# Reading an antibody interface on a DUF971 protein

The surface at issue belongs to a DUF971 domain-containing protein from Chitinibacteraceae. It spans several strands, a tyrosine-bearing turn and the N-terminal stretch, mixing hydrophobic side chains with polar groups.

Target: MNPVQLELTPKVLRVSWADLRAEFSFPQLRAECRCTECQAAWLQGEKPDIQPGLVVRDITLIGYYAIQLHFSDGHERGIFPWDYLYKLAINH

Starting antibody Fv: VH: QVQLQESGPGLVKPSETLSLTCSISGVSRRLYRDSWIRQSPGKGLEWIGYIYSNRRTDYNPSLKSRLTISVDTSKNQFSLKITSVTAADTAVYYCASIILGEDLVGLYWGQGTPVTVSS VL: EIVLTQSPATLSVSPGGRASLSCRASQSIDFFLSWYQQKPGQAPRLVIYGVSNRFTDISPRFSGSRSGTDFNLTISRMQSGDFAVYFCQQELGGTATFGQGTKLEIK

The two are predicted to dock like this:
Amino acid sequence: MNPVQLELTPKVLRVSWADLRAEFSFPQLRAECRCTECQAAWLQGEKPDIQPGLVVRDITLIGYYAIQLHFSDGHERGIFPWDYLYKLAINH
Amino acid sequence: QVQLQESGPGLVKPSETLSLTCSISGVSRRLYRDSWIRQSPGKGLEWIGYIYSNRRTDYNPSLKSRLTISVDTSKNQFSLKITSVTAADTAVYYCASIILGEDLVGLYWGQGTPVTVSS
Amino acid sequence: EIVLTQSPATLSVSPGGRASLSCRASQSIDFFLSWYQQKPGQAPRLVIYGVSNRFTDISPRFSGSRSGTDFNLTISRMQSGDFAVYFCQQELGGTATFGQGTKLEIK
């Protein structure tokens, strides 16, 4: 499900679909990263040390269905499908 | 309405540089991933490379040493250059783009432009 | 390099029938698999992205699925406009490859 609008602000990522608008804090997005490295860490019981000042510096479109978020902690492997972002939005 | 149109010479001599431009109309682009793809009877569809709105590129490793993709945001265009061409570069060349404009994420293809490499 | 192998090379189906096209990846590509339709003289047209999501205005007769590294495109109630060449495409890791194509032709 592709969004209608996307906005990156200094504190949040705003994503709007036809039926739903959501704001995601950058620490939330970092905690919800499902890249291979993050998933491996979670399987070992490790959690990322997410700093309060974490920001998303840049966004890259990945195919028709995802964005890559470039976090200020140097973590740039985070790919977030629109469907995953939508699922995160409705589960709050 | 968003449209992509390839342009450039249809005939290129061996060892010279293939140069194509994709013109994008009908949208003001905020984020994008621009692509070149080619198709030949012998090789089918072959991805050439991407250029992103932040100007990062990803190139097909088999073409990387001869390949340049660039964007001119003032003209809403992106381009392809392949140096030292051979007959193996004969193909129909397509531009494509994933674009986030004001309100829409969309995928758009050009109609394709044939390029022949021949003496 | 990730290789996509499509089968069969050619599939003959009667109008109103059901087609099932296979794409096998040489390694895990997660959900980074799309299907394109191409008719003679035209650019490829996206039909399925992210394994199973239909592109804009694509009929519900088209569906995609995955089992491990095996991917399938299914077209039910085949119509005349569905006879074309179909390609799978992967985009894992910022690069892309296409399968060699399956020609879907009238039986």

Antibody residues are marked VH or VL and numbered sequentially along each chain; unmarked residues are the target's. All structures and binding changes here are computed predictions, not measurements.

Initially, VH L31, VH Y52 and VH N54 cover the strand from D58 to L61, while VL aromatics gather around Y64 and Y65. Each step mutates the working design, the best so far.

## Step 1: VH N54→H and VH L100→V

Problem: What follows from a ring in CDR-H2 and a shorter side chain in CDR-H3?

Solution: The pair is predicted to bind better, and both mutations stay. VH H54 still lies against D58, but its hydrogen bond moves to T60. VH V100 keeps L6 and adds L61, while the VH E102 backbone gains a bond to Q5. Neither mutation can be credited alone.

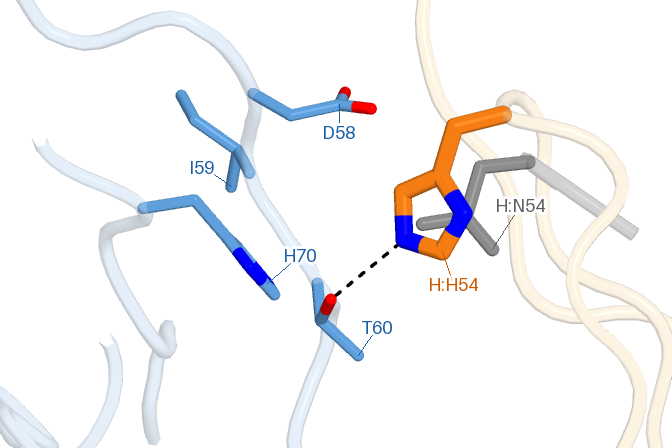
VH N54→H near D58 and T60, with the old side chain gray, the new one orange and target residues blue. Dashes in these pictures mark polar contacts in a single prediction; some don't hold up in repeat predictions, and the text doesn't count them.

## Step 2: VH R33→F and VL E91→G

Problem: How does the design respond to replacing two charged residues?

Solution: It becomes a far poorer predicted binder, and both are discarded. VH R33 rested on L61, and VL E91 hydrogen-bonded to Y65. The mutant cannot be placed reliably on the target, so the cause stays open.

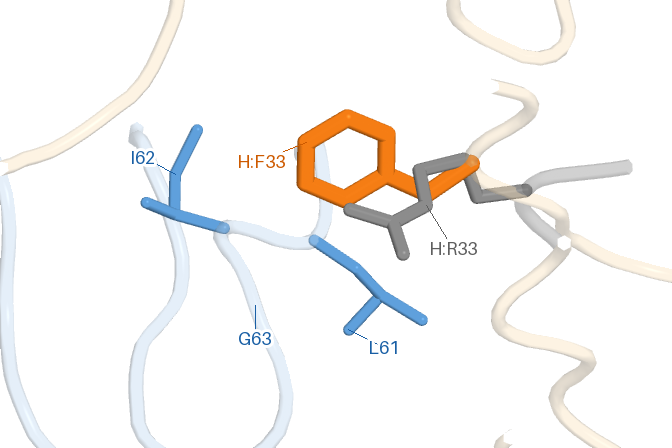
VH R33→F beside L61, I62 and G63.

## Step 3: VH Y52→N and VH I98→A

Problem: What happens when two large side chains shrink?

Solution: The modelled interaction gets much weaker, so the working design stands. VH Y52 covered T60, and VH I98 met L61, G63 and Y64. Lost packing is a plausible cause, though no dependable complex emerges.

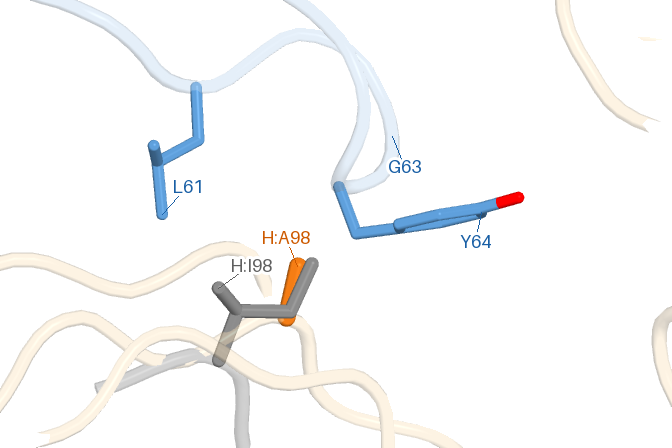
VH I98→A beside L61, G63 and Y64.

## Step 4: VH G106→L

Problem: What does a leucine do at this CDR-H3 glycine?

Solution: The mutant is predicted to bind far worse and is dropped. The glycine only grazed Y64. Leucine may crowd or distort the loop, but the new structure is too uncertain to tell.

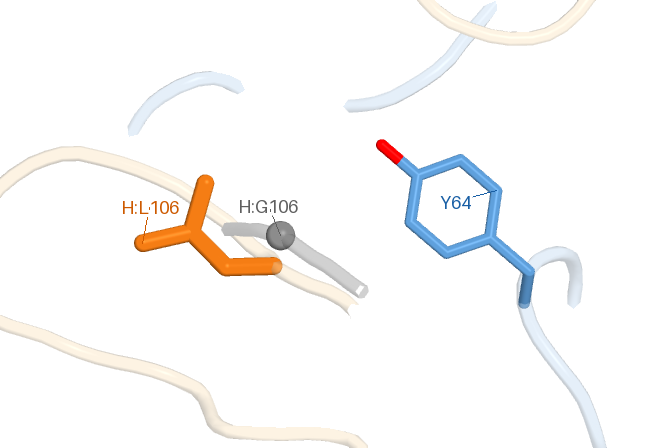
VH G106→L near Y64.

## Step 5: VH L31→F

Problem: How does an aromatic ring compare with leucine in CDR-H1?

Solution: It makes a better predicted binder and is kept. Leucine lay against I59; phenylalanine also reaches L8, probably bridging hydrophobic side chains on two strands.

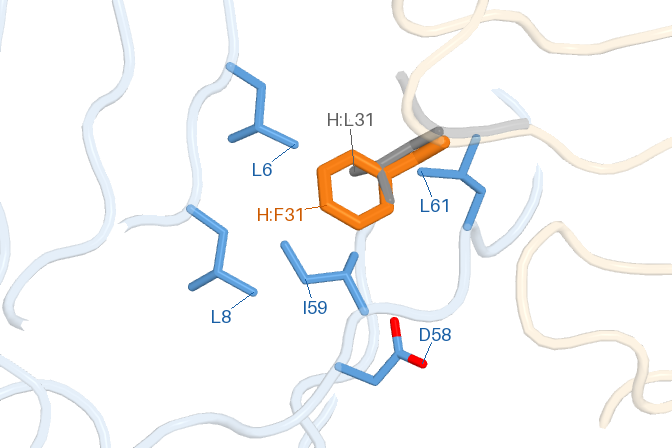
VH L31→F among L6, L8, I59 and L61.

## Step 6: VH V100→F and VH V105→F

Problem: What if two CDR-H3 valines become aromatic?

Solution: The modelled interaction gets stronger, and both carry forward. VH F100 retains L6 and L61 and adds P3, Q5 and W82. VH F105 extends from P3 alone to N2, Y64 and W82, and its backbone hydrogen-bonds to Y64. Together, the rings appear to fill a largely nonpolar space that the valines left open.

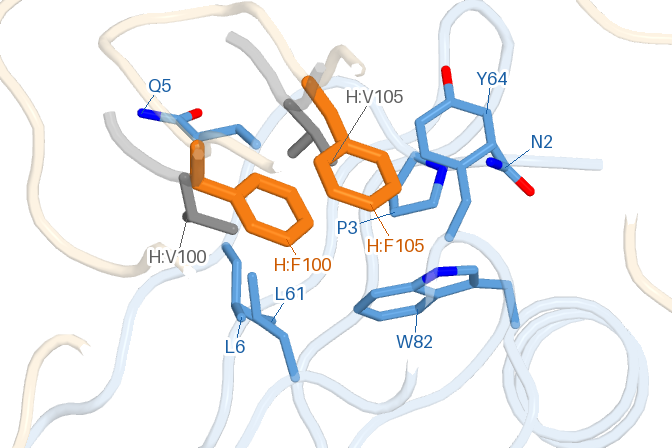
VH V100→F and VH V105→F around P3, L6, L61, Y64 and W82.

## Step 7: VH Y52→L

Problem: How does leucine fare in place of this tyrosine?

Solution: Predicted binding is far worse, so tyrosine stays. Leucine still touches T60, but despite new contacts elsewhere, the hydrogen bonds from VH H54 to T60 and VH F105 to Y64 disappear. Tyrosine may help seat the wider interface.

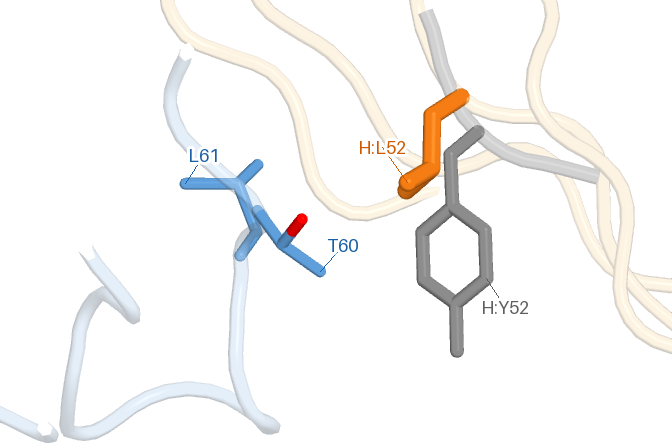
VH Y52→L beside T60 and L61.

## Step 8: VH Y52→S

Problem: And a small residue that retains a hydroxyl?

Solution: This too is a far poorer predicted binder and is set aside. Serine leaves T60 and only brushes D58, while the VH H54 hydrogen bond shifts from T60 to D58. Both replacements suggest that the ring's shape matters more than hydrophobicity or a hydroxyl alone.

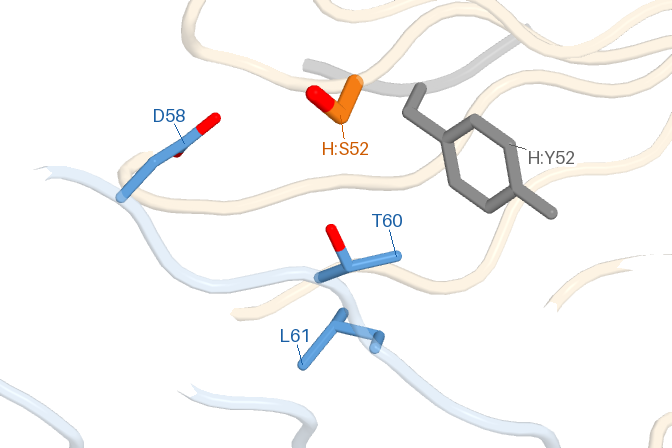
VH Y52→S near D58, T60 and L61.

## Step 9: VH G101→A

Problem: What difference does one methyl group make?

Solution: The design is predicted to bind worse, and glycine remains. Neither residue steadily contacts the target, yet the backbone hydrogen bond between VH L104 and V4 is lost. Glycine may permit a loop shape that alanine resists.

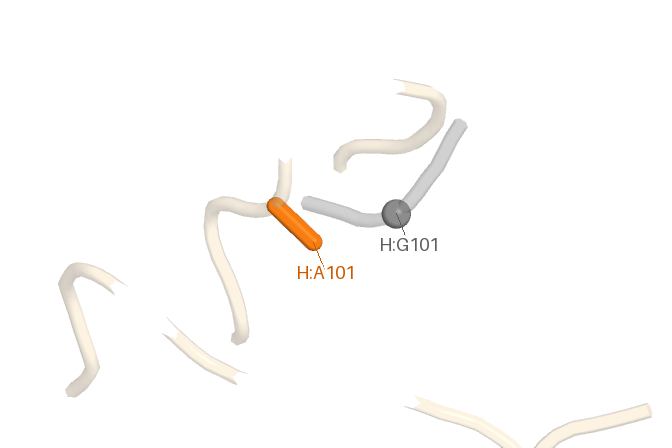
VH G101→A, with no target residue close enough to draw.

## Step 10: VH D103→W

Problem: What comes of exchanging a small acid for tryptophan?

Solution: The result is predicted to bind better and becomes the working design. Aspartate only skimmed V4 and Q5. Tryptophan lies across both, reaches S16 and R21, and bonds to Q5 through its backbone. A broad indole plausibly suits this mixed strand surface, including the arginine.

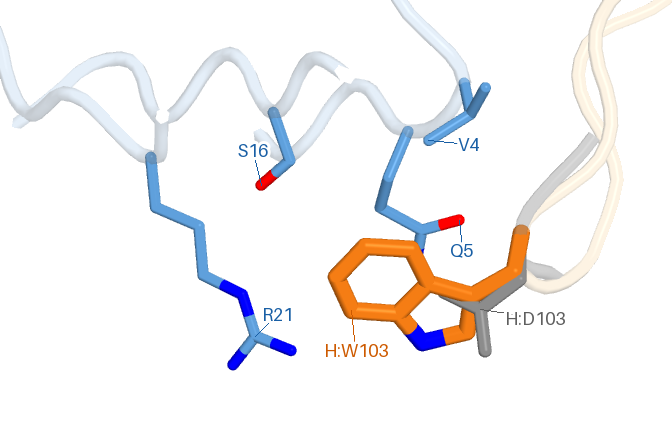
VH D103→W near V4, Q5, S16 and R21.

## Step 11: VL F31→I

Problem: What happens when this CDR-L1 ring becomes a branched side chain?

Solution: Predicted binding is about the same, and the mutation is not adopted. Phenylalanine rested on Y65 and P81, which isoleucine scarcely reaches, so that packing seems to contribute little.

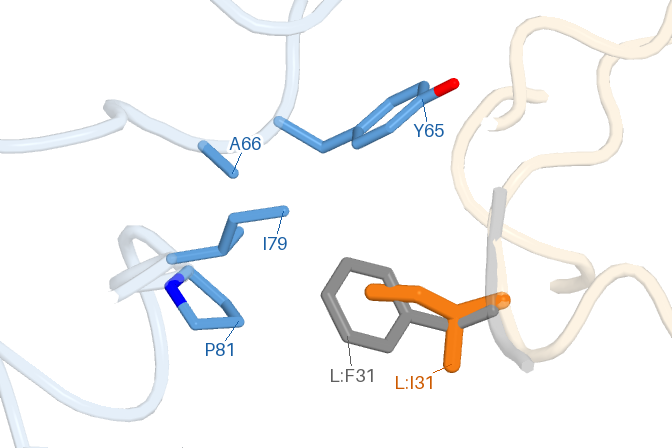
VL F31→I near Y65 and P81.

## Step 12: VH R56→T and VL F32→L

Problem: What does trimming one residue on each chain do?

Solution: The modelled interaction holds roughly steady, and the working design is unchanged. Threonine gives up arginine's faint contacts with H70 and E76; leucine keeps I62 and Y65 but loses I79. The VL E91 bond to Y65 and the VH F105 bond to Y64 also go, suggesting that neither is essential.

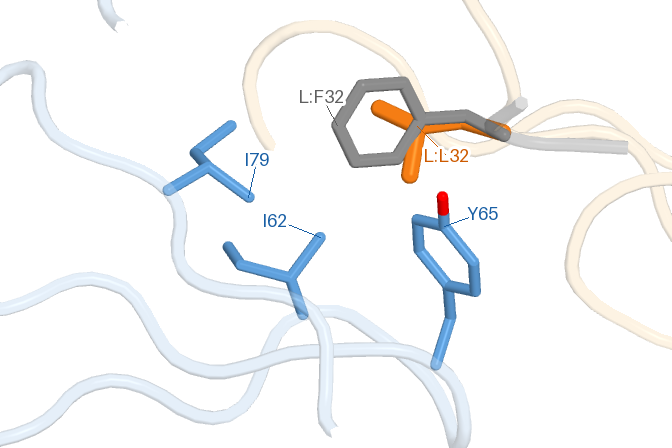
VL F32→L beside I62, Y65 and I79.

## Step 13: VH G101→Y

Problem: How does a large aromatic behave where alanine was tried?

Solution: It gives a far poorer predicted binder and is rejected. Glycine now grazes Q5, whereas tyrosine finds no lasting contact, and VH F100 loses P3 and Q5. As with alanine, a side chain here seems to disturb the loop.

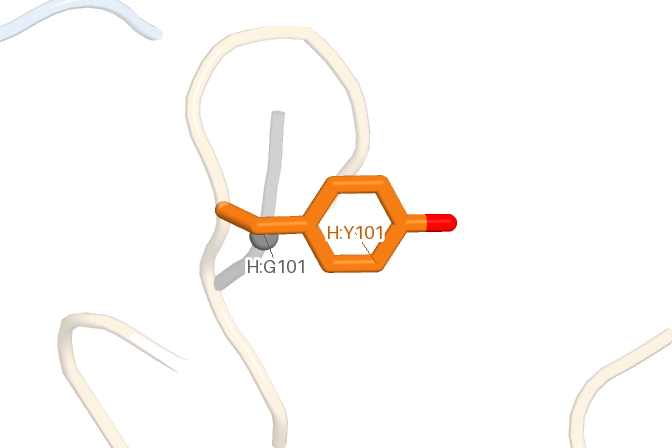
VH G101→Y, with the old binder overlaid on the new pose and no target residue near enough to draw.

## Step 14: VH F105→L

Problem: What if this position stays hydrophobic without its ring?

Solution: The modelled interaction gets much weaker, so phenylalanine stays. Leucine holds Y64 and W82 but releases N2 and P3, and VH W103 loses V4, S16 and R21. The ring probably braces CDR-H3 against the target's N-terminal stretch.

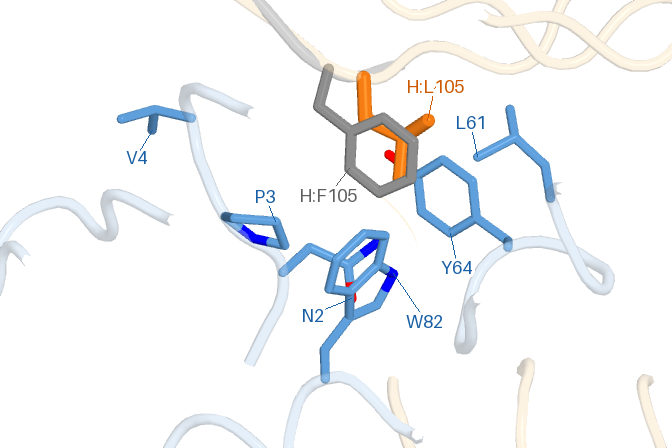
VH F105→L among N2, P3, Y64 and W82.

## Step 15: VH R33→N and VH F100→W

Problem: How does a small amide combine with a larger ring?

Solution: The pair is predicted to bind far worse, and neither is kept. Asparagine replaces arginine's glancing contacts with a hydrogen bond to the L61 backbone. Tryptophan gains E7, L8, L13 and I59 but leaves P3, Q5 and W82, while VH W103 loses V4 and S16. The new contacts apparently fail to compensate.

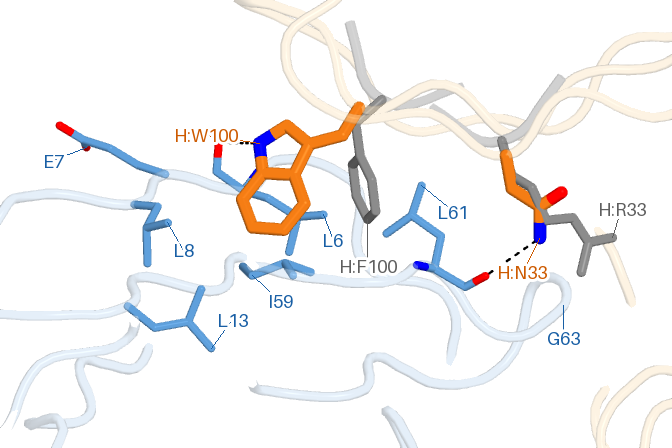
VH R33→N and VH F100→W near L6, L8, I59, L61 and G63.

## Step 16: VH Y32→F and VH F100→W

Problem: What does the same tryptophan do with a different partner?

Solution: Predicted binding is worse, and both are dropped. Either ring at VH position 32 only skirts L61. Tryptophan again shifts toward L8 and L13, and VH W103 again loses V4 and S16. This repetition suggests that the larger ring displaces the loop, though it is never tested alone.

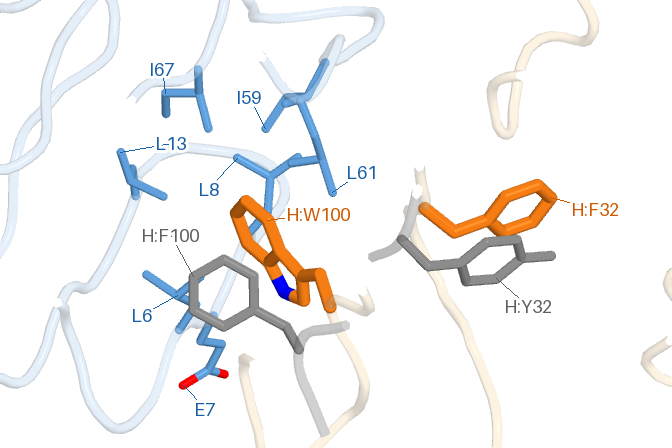
VH Y32→F and VH F100→W near L6, L8, L13 and L61.

## The resulting design

The best design carries VH L31→F, VH N54→H, VH L100→F, VH D103→W and VH V105→F. It is predicted to bind far better than the start, with a confidently modelled interface.

Final sequence: VH: QVQLQESGPGLVKPSETLSLTCSISGVSRRFYRDSWIRQSPGKGLEWIGYIYSHRRTDYNPSLKSRLTISVDTSKNQFSLKITSVTAADTAVYYCASIIFGEWLFGLYWGQGTPVTVSS VL: EIVLTQSPATLSVSPGGRASLSCRASQSIDFFLSWYQQKPGQAPRLVIYGVSNRFTDISPRFSGSRSGTDFNLTISRMQSGDFAVYFCQQELGGTATFGQGTKLEIK

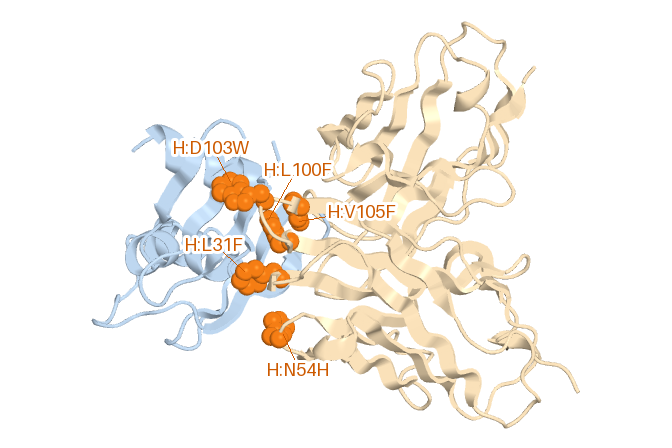
The whole complex, with the target pale blue, the binder pale orange and side chains changed from the start as orange spheres.

## What this target wants

The predictions favor an aromatic CDR-H3 along the target's N-terminal stretch. VH F100 and VH F105 share P3 and W82, VH W103 spans V4, Q5, S16 and R21, and backbone hydrogen bonds tie the loop to V4 and Q5.

Along the D58–L61 strand, they favor VH F31 against I59 and, in the final complex, L6, with VH Y52 over T60. VH H54 adds a hydrogen bond and VH I98 hydrophobic packing, though neither is tested alone. Around Y65, VL positions 31 and 32 each tolerate a smaller hydrophobic residue.

The predictions argue against removing the rings at VH 52 or VH 105, replacing the glycines at VH 101 or VH 106, and probably enlarging VH F100 to tryptophan. They favor added bulk where it reaches the target while leaving neighboring residues seated.